The target was a DNA methyltransferase from Actinomycetes.

Target sequence: MTAPRLIRLDSDDKARERPPGARNDIHFTEAQIRPLVAELSPPGGRVLDPFSGYGTTIVVADRLGRAGTGIELQEQRVASSNARLPAGSRSRFIAGDVRDWDGLGLGEFDLCLTSPPYMARHDHPENPLTAFRTLDGSYERYLAELADIFGTIGKHLRPGGRIGVCVGNFRDSSGKITPLAFDVGRALSAVLEFEGEIYFDWSRPSAGVTGDYCLLFSAPDAVSGPW

Starting nanobody (VHH), numbered sequentially along the chain: QVQLVESGGGLVQPGGSLRLSCAASGSDVPFNIMGWYRQAPGEQRESVASMGRFGFTYYADSVKGRFTISRDNAKNTVALQMNSLKPEDTAVYYCHAVQFTGLGIHEYWGQGTQVTVSS

Here is the predicted structure of the unmutated complex.
Amino acid sequence: MTAPRLIRLDSDDKARERPPGARNDIHFTEAQIRPLVAELSPPGGRVLDPFSGYGTTIVVADRLGRAGTGIELQEQRVASSNARLPAGSRSRFIAGDVRDWDGLGLGEFDLCLTSPPYMARHDHPENPLTAFRTLDGSYERYLAELADIFGTIGKHLRPGGRIGVCVGNFRDSSGKITPLAFDVGRALSAVLEFEGEIYFDWSRPSAGVTGDYCLLFSAPDAVSGPW
Amino acid sequence: QVQLVESGGGLVQPGGSLRLSCAASGSDVPFNIMGWYRQAPGEQRESVASMGRFGFTYYADSVKGRFTISRDNAKNTVALQMNSLKPEDTAVYYCHAVQFTGLGIHEYWGQGTQVTVSS
Repeated sequence: MTAPRLIRLDSDDKARERPPGARNDIHFTEAQIRPLVAELSPPGGRVLDPFSGYGTTIVVADRLGRAGTGIELQEQRVASSNARLPAGSRSRFIAGDVRDWDGLGLGEFDLCLTSPPYMARHDHPENPLTAFRTLDGSYERYLAELADIFGTIGKHLRPGGRIGVCVGNFRDSSGKITPLAFDVGRALSAVLEFEGEIYFDWSRPSAGVTGDYCLLFSAPDAVSGPW
Repeated sequence: QVQLVESGGGLVQPGGSLRLSCAASGSDVPFNIMGWYRQAPGEQRESVASMGRFGFTYYADSVKGRFTISRDNAKNTVALQMNSLKPEDTAVYYCHAVQFTGLGIHEYWGQGTQVTVSS
């Protein structure tokens, strides 16, 4: 292999695509999502975003002819995200917590593609995975909860289905680097088969970001792609 | 301007094999997706197989285990090895490519090549 697996991205897209009220330095852009959905899911396939936020992953999947399902805790955000879908869409947003999988009536998927909420490695008093439940802030428990969530998702992949987790390494408020992509990669590999990574090559990397990846997984014992 | 040119179609007996090839011109970079669609008379065009730049493949259920897609990113070519052909595989086969450029989505189609499996 003479070239790394990468997607070149224009950092100006982060400003162009920022929804009103967005407050993040780590933005999951349409330009980033389009090639991932197209290359990692079959035509007409089913796409899940368990941390759908503003809904961009699902809106892009819908435009590419996939049936998207987004999960978001805040009902107002779910309502506004559903309003972005065309009439007759096979896509939807569901208000709820992905940890209540059986209660959400989700079914099976060809692709789970998401960027989860980040947690710094050092001294975080709250777990960012749920707004109404606070754990002791342990980074290790945050990673364990992610593994439980994605392990459950792995059980609901259709044959050949994949999980893409978009996550980067970053300098946290203490000034130290949290190697979140590596820690998430290790945690999820305990419950899923790791299939490698795709590097996001931003034209101007965000200050404090030292690597930005889509980590790829399949169900345990799945046959790996030709990488 | 991008052009896709298919080759390798023809007439074959049931159980036989054919290899389709598609050469792309007018692009210096690998397409994000290359693949094959087919259309039988009176039917809608359907996806047969596709492959992304990173080697992930997708096959229609009706061809899994019989067809194998391959591509050469440096030459921007895609091929479809069709084994154990059946009369229901009879169709015009179209090369298909997708490229993302900045905010644009560009789809390209070949003119098609006839595959006929005589019963």

All structures and binding effects were predicted by computation, and none was measured.

The first mutant, Y58R, underperformed the starting design in silico by a wide margin. In the binder's CDR2, Y58 had rested against P42 in a target loop, whereas the mutant could not be placed reliably on the target. Aromatic rings stack well on proline, and a flexible, charged arginine was probably a poor substitute. The starting design remained the reference, the best design so far and the basis for the next edit.

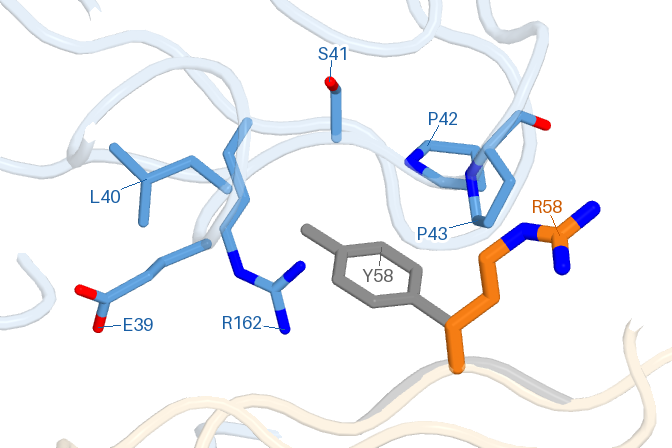
Y58R laid onto the reference pose near target P42 and P43, with the old side chain gray, the new one orange and target residues blue. Each close-up shows one of several predicted models, with close polar atoms joined by dashes; the text goes by what most predictions agree on, which may be fewer bonds.

G52Y was predicted to diminish binding sharply. G52 of CDR2 had only grazed target E39, and with tyrosine there, no dependable binding mode emerged. A large ring may not have fitted where the loop approached the target helix.

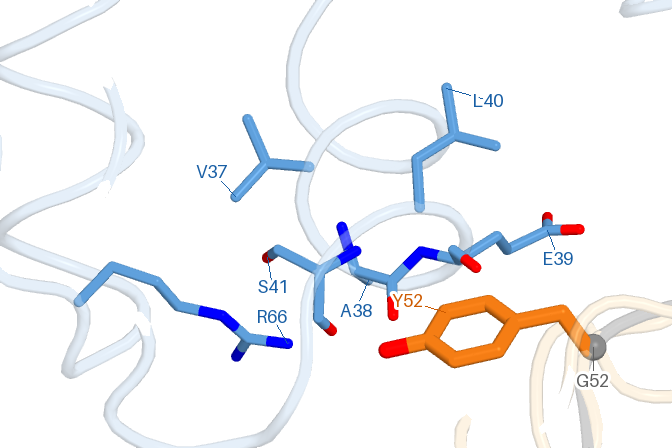
G52Y laid onto the reference pose beside target A38, E39 and L40.

With G55Y, the nanobody greatly underperformed the reference in silico. This CDR2 glycine had made no lasting contact with the target, and the mutant's placement was uncertain, so contacts did not explain the loss. The loop may have needed a backbone conformation that glycine adopts easily.

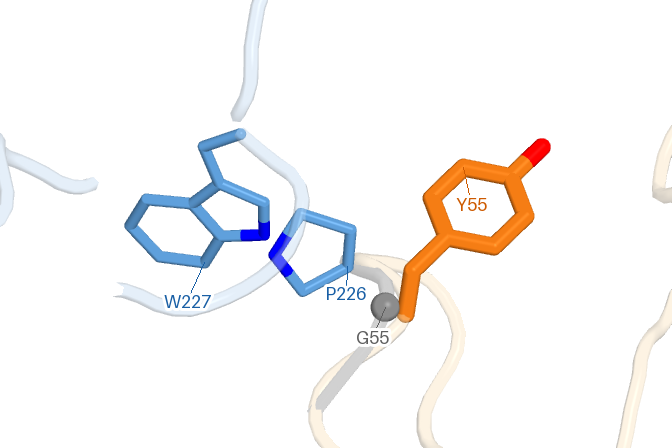
G55Y laid onto the reference pose, with target P226 and W227.

R53F/F54W/Y58V/F100E was predicted to diminish binding severely. In CDR2, R53 had formed a salt bridge with target E39, F54 had nestled among target R5, L6, I7, E39 and I198, and Y58 had covered target P42. In CDR3, F100 had lain against target R34, P35 and A38. The edits removed the bridging charge, reshaped packing side chains and put an acid at a partly nonpolar site. No convincing complex resulted, and no single edit could be blamed.

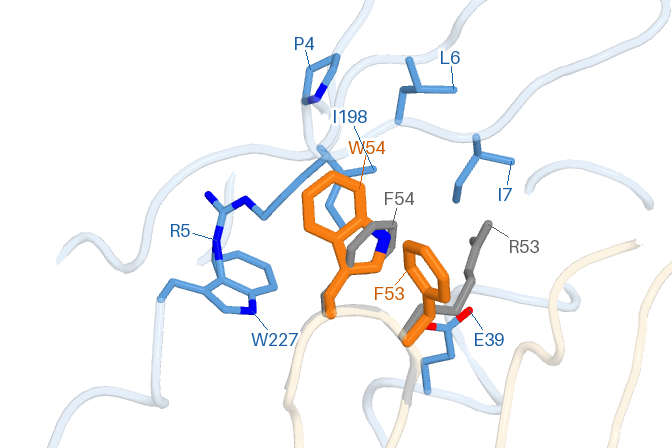
F54W and R53F laid onto the reference pose near target R5, L6, I7, E39 and I198.

F100L outperformed the reference in silico and replaced it. The CDR3 leucine kept phenylalanine's contacts with target R34 and P35 but gave up A38. Nearby, binder G104 gained a backbone hydrogen bond to target R34, and binder I105 shifted from that arginine to target L64. The smaller hydrophobic side chain may have let CDR3 settle more favorably against the helix.

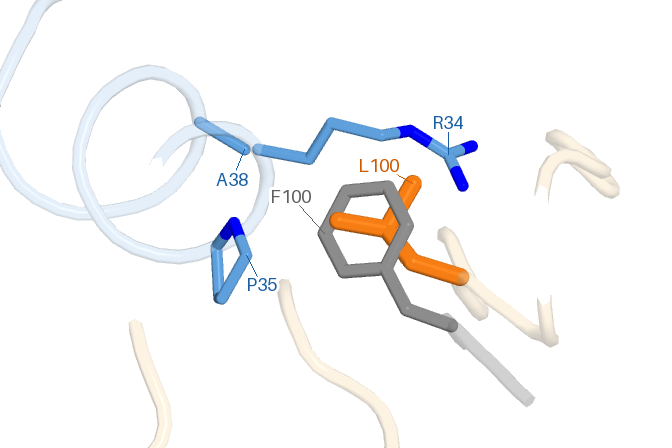
F100L beside target R34, P35 and A38.

Added to F100L, Y58H/I105D was predicted to boost binding, and both edits were kept. Binder Y58 had leaned on target P42 and P43, while the smaller histidine hydrogen-bonded to the target's E39 backbone and fitted against L40, S41 and P42. In CDR3, aspartate exchanged the nonpolar contact with target L64 for a salt bridge to target R34. The backbone of binder R53 also bonded to that of target A3, binder F54 pressed against target E39, and binder T101 replaced G102 as a backbone partner of target R34. Either edit could have supplied the gain.

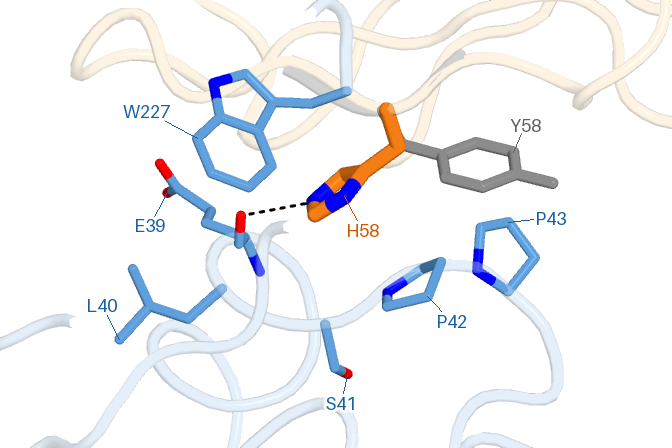
Y58H beside target E39, L40, S41 and P42.

G55D/F56V/H58R/T101I underperformed heavily in silico and had no well-defined position on the target. In CDR2, G55 had skimmed target T2, F56 had packed against target R5, L40, R162 and L216, and H58 had bonded to the target's E39 backbone. T101 of CDR3 had engaged target R34 through a backbone hydrogen bond. Losing the rings at binder positions 56 and 58 was a plausible cause, though the effects were not separated.

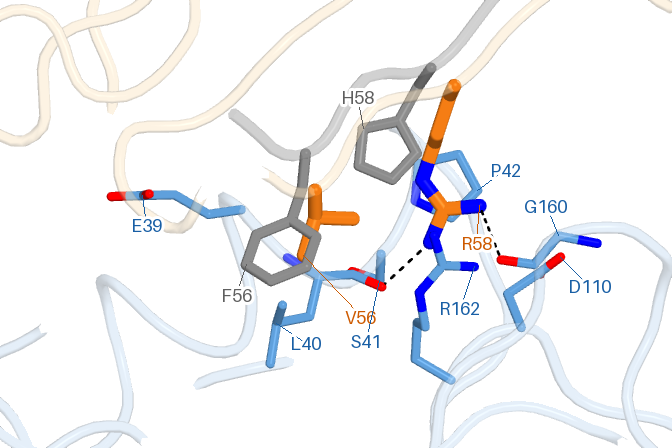
H58R and F56V with target E39, L40, P42 and R162.

V98L was predicted to boost binding and was carried forward. Valine at this CDR3 position had no persistent target contact, and the longer leucine just reached target A38. It may have filled a little space at the edge of the interface, but so light a contact did not fully explain the gain.

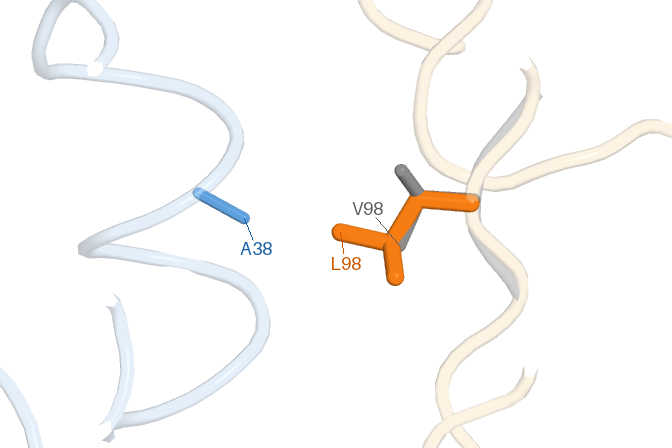
V98L beside target A38.

For I33V/G52Y/H58G/L98P, predicted binding was greatly diminished, and the complex could not be modelled with confidence. The edits shortened I33 of CDR1, which had contacted target A38 and E39, and removed the histidine that bonded to the target backbone. They also put a conformationally restricted proline in CDR3. G52Y had already been damaging alone and may have been sufficient here.

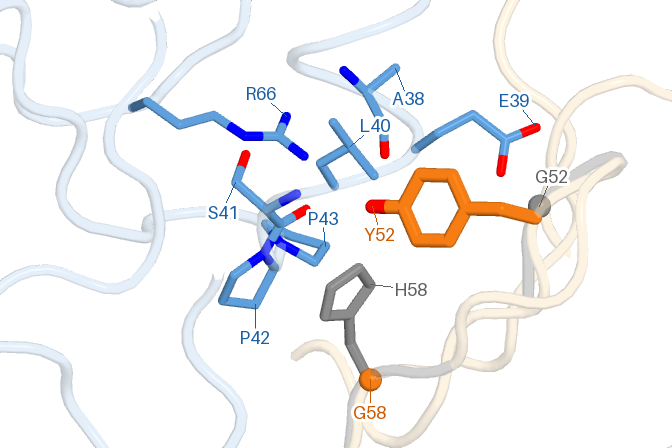
H58G and G52Y laid onto the reference pose near target A38, E39, L40 and P42.

S50L/F54Y/L98Y/D105M markedly underperformed the reference in silico, and the nanobody moved to a different target surface. Binder F54 had occupied the patch around target I7, E39 and I198, but Y54 lay among target D148, K155, V191 and their neighbors, hydrogen-bonding to T152. Binder Y98 bonded to target E145, while binder L50 and M105 made only glancing contacts, and the salt bridge to target R34 was gone. The new bonds apparently did not compensate for leaving the original site.

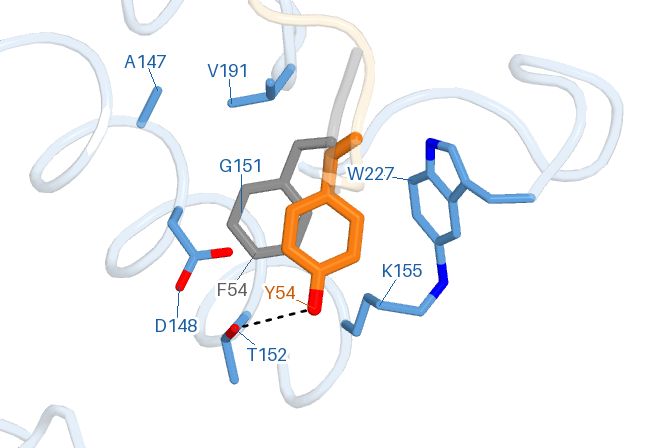
F54Y near target D148, T152, K155 and V191, with the reference binder laid onto the mutant's pose.

The single edit F56N was predicted to diminish binding steeply. The CDR2 phenylalanine had sat against target R5, L40, R162 and L216, where leucines and the aliphatic stems of arginines can accommodate a ring. Small, polar asparagine yielded no reliable complex, suggesting that this hydrophobic packing anchored the loop.

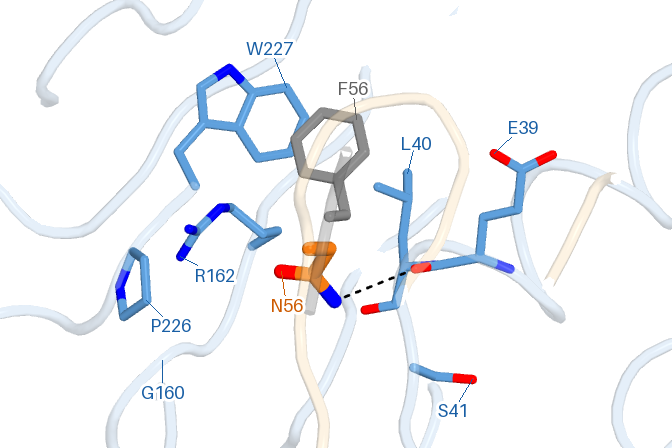
F56N with target E39, L40 and R162.

R53G/F54L left predicted binding about the same and was not adopted. Binder G53 lost arginine's hydrogen bonds to the backbone of target A3 and L6. Binder L54 covered less of the target's N-terminal segment than phenylalanine but still met target R5, I7, E39 and I198. Both positions kept their backbone hydrogen bonds to target E39, against which binder F56 now also packed. In this pairing, neither the arginine side chain nor the aromatic ring appeared essential.

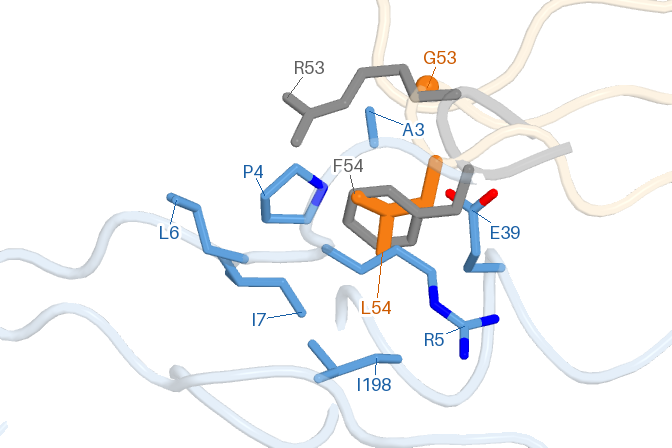
F54L and R53G near target A3, R5, L6, I7, E39 and I198.

F54M/G55L, also in CDR2, substantially underperformed in silico. Methionine retained contact with target E39 and I198 but lost the whole target stretch from A3 to I7. Binder L55 merely brushed target E39, and binder R53 lost its backbone bond to target A3. Since the preceding mutant had tolerated losing that bond, the likelier causes were the missing contact with target R5 and I7 or the replacement of glycine.

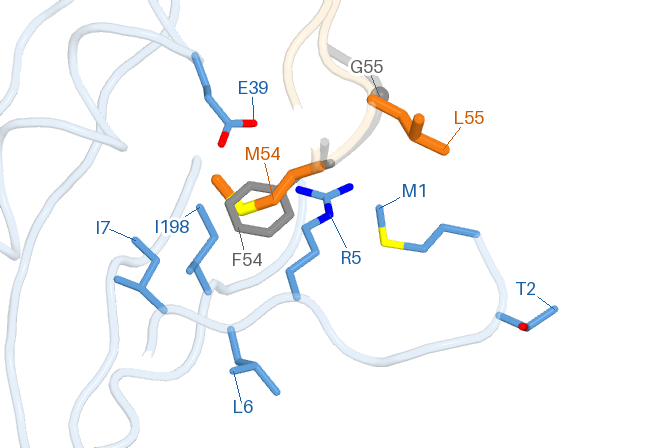
F54M and G55L with target R5, I7, E39 and I198.

F54H/F56Q was predicted to diminish binding drastically, leaving the nanobody's placement unresolved. The CDR2 phenylalanines had covered target I7 and I198, and target L40 and L216, respectively. Polar replacements probably suited these patches poorly, in line with F56N, although the histidine's own effect was not isolated.

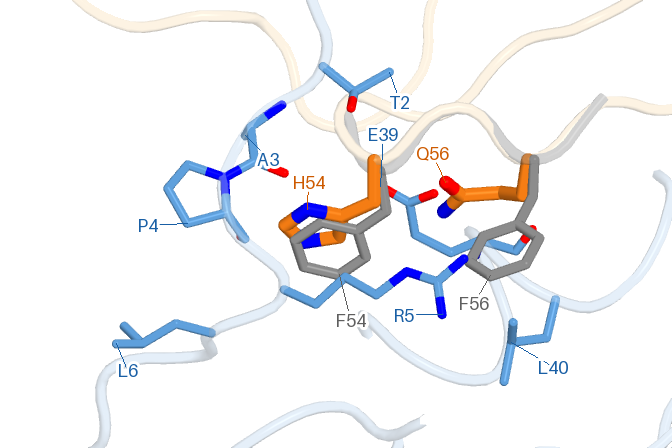
F54H and F56Q laid onto the reference pose near target R5, L6, E39 and L40.

S50D/G52A/F56Y/D105E underperformed the reference by a large margin in silico and gave no trustworthy pose. Binder S50 and G52 had lightly touched target P43 and E39, respectively, so added charge or bulk there may have been hard to accommodate. The other edits added a hydroxyl to the ring facing target L40 and L216 and lengthened the acid paired with target R34. Any of these changes could have contributed.

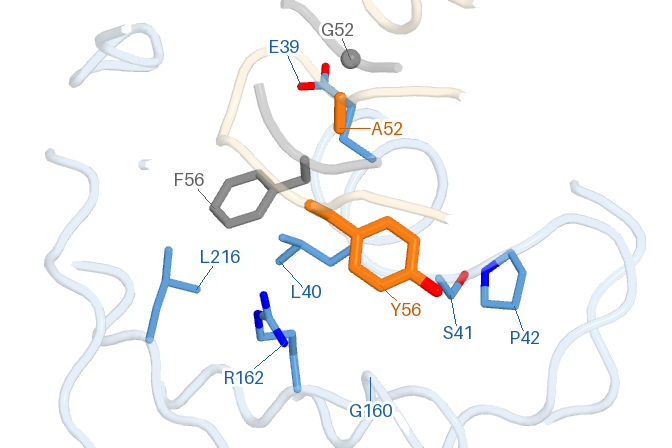
F56Y and G52A with target E39, L40, R162 and L216.

D28K/I33T/F54L/L103G outperformed the reference in silico and took its place. In CDR1, T33 kept contact with target A38 but not E39. In CDR2, L54 retained target I7, E39 and I198 while releasing A3 through L6, and binder R53 lost its bond to target A3. Meanwhile, binder G55 and F56 gained backbone hydrogen bonds to target E39, and binder S50 settled against target P43. Binder positions 28 and 103 had no stable target contact before or after. Smaller side chains may have let CDR2 close around target E39, but no edit could be credited alone.

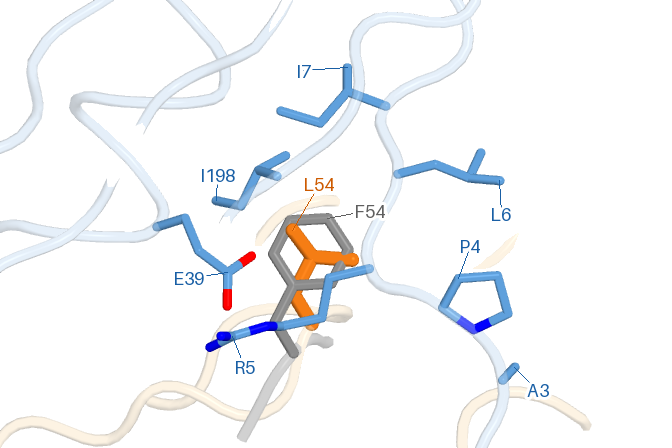
F54L near target R5, L6, I7, E39 and I198.

L54R/T101R was predicted to diminish binding strongly, and no credible binding mode was found. Arginine replaced the CDR2 leucine facing nonpolar target I7 and I198, as well as the CDR3 threonine with a backbone bond to target R34. Charge burial at the former site or repulsion at the latter could have been responsible.

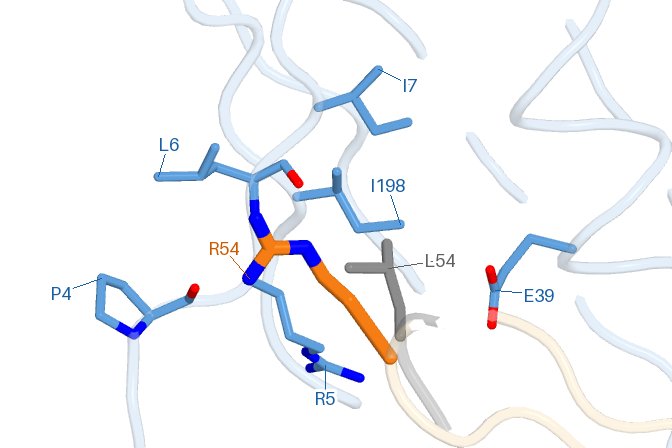
L54R laid onto the reference pose near target I7, E39 and I198.

The best design carried D28K/I33T/F54L/Y58H/V98L/F100L/L103G/I105D. It far outperformed the starting nanobody in silico, and its interface was modelled with confidence.

Final sequence: QVQLVESGGGLVQPGGSLRLSCAASGSKVPFNTMGWYRQAPGEQRESVASMGRLGFTHYADSVKGRFTISRDNAKNTVALQMNSLKPEDTAVYYCHALQLTGGGDHEYWGQGTQVTVSS

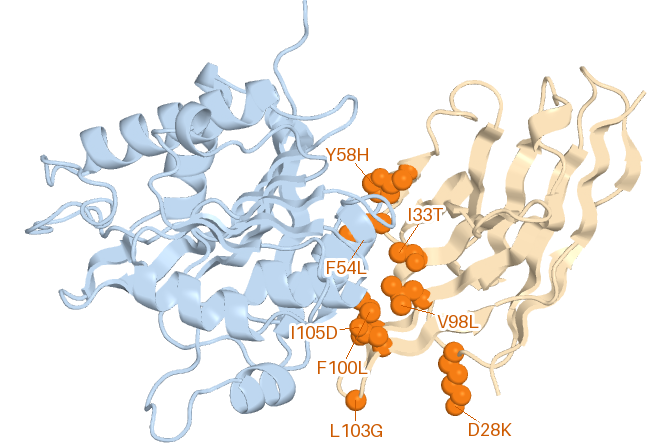
The final complex, with the target pale blue, the binder pale orange and side chains that differ from the start shown as orange spheres.

Overall, the predictions favored a binder that held target E39 with CDR2 and target R34 with CDR3. Binder residues 53 to 56 made backbone hydrogen bonds to target E39, with hydrophobic packing alongside. Binder position 54 suited leucine or phenylalanine against target I7 and I198, and position 56 suited phenylalanine against target R5, L40, R162 and L216. Histidine at binder position 58 combined packing on target P42 with a bond to the target backbone. Small binder residues completed the surface, with T33 on target A38, and S50 and framework S47 on target P43. In CDR3, the favored arrangement had leucines at 98 and 100 along the target helix, backbone bonds from T101 and G104 to target R34, and an aspartate at 105 paired with that arginine.

The predictions argued most directly against tyrosine in place of binder G52 or G55, asparagine at 56 and arginine at 58, each of which was tested alone. Every mutant that replaced binder G52, G55 or F56 underperformed greatly in silico. Polar or charged side chains at binder position 54 also appeared unfavorable, although that evidence came only from combined edits.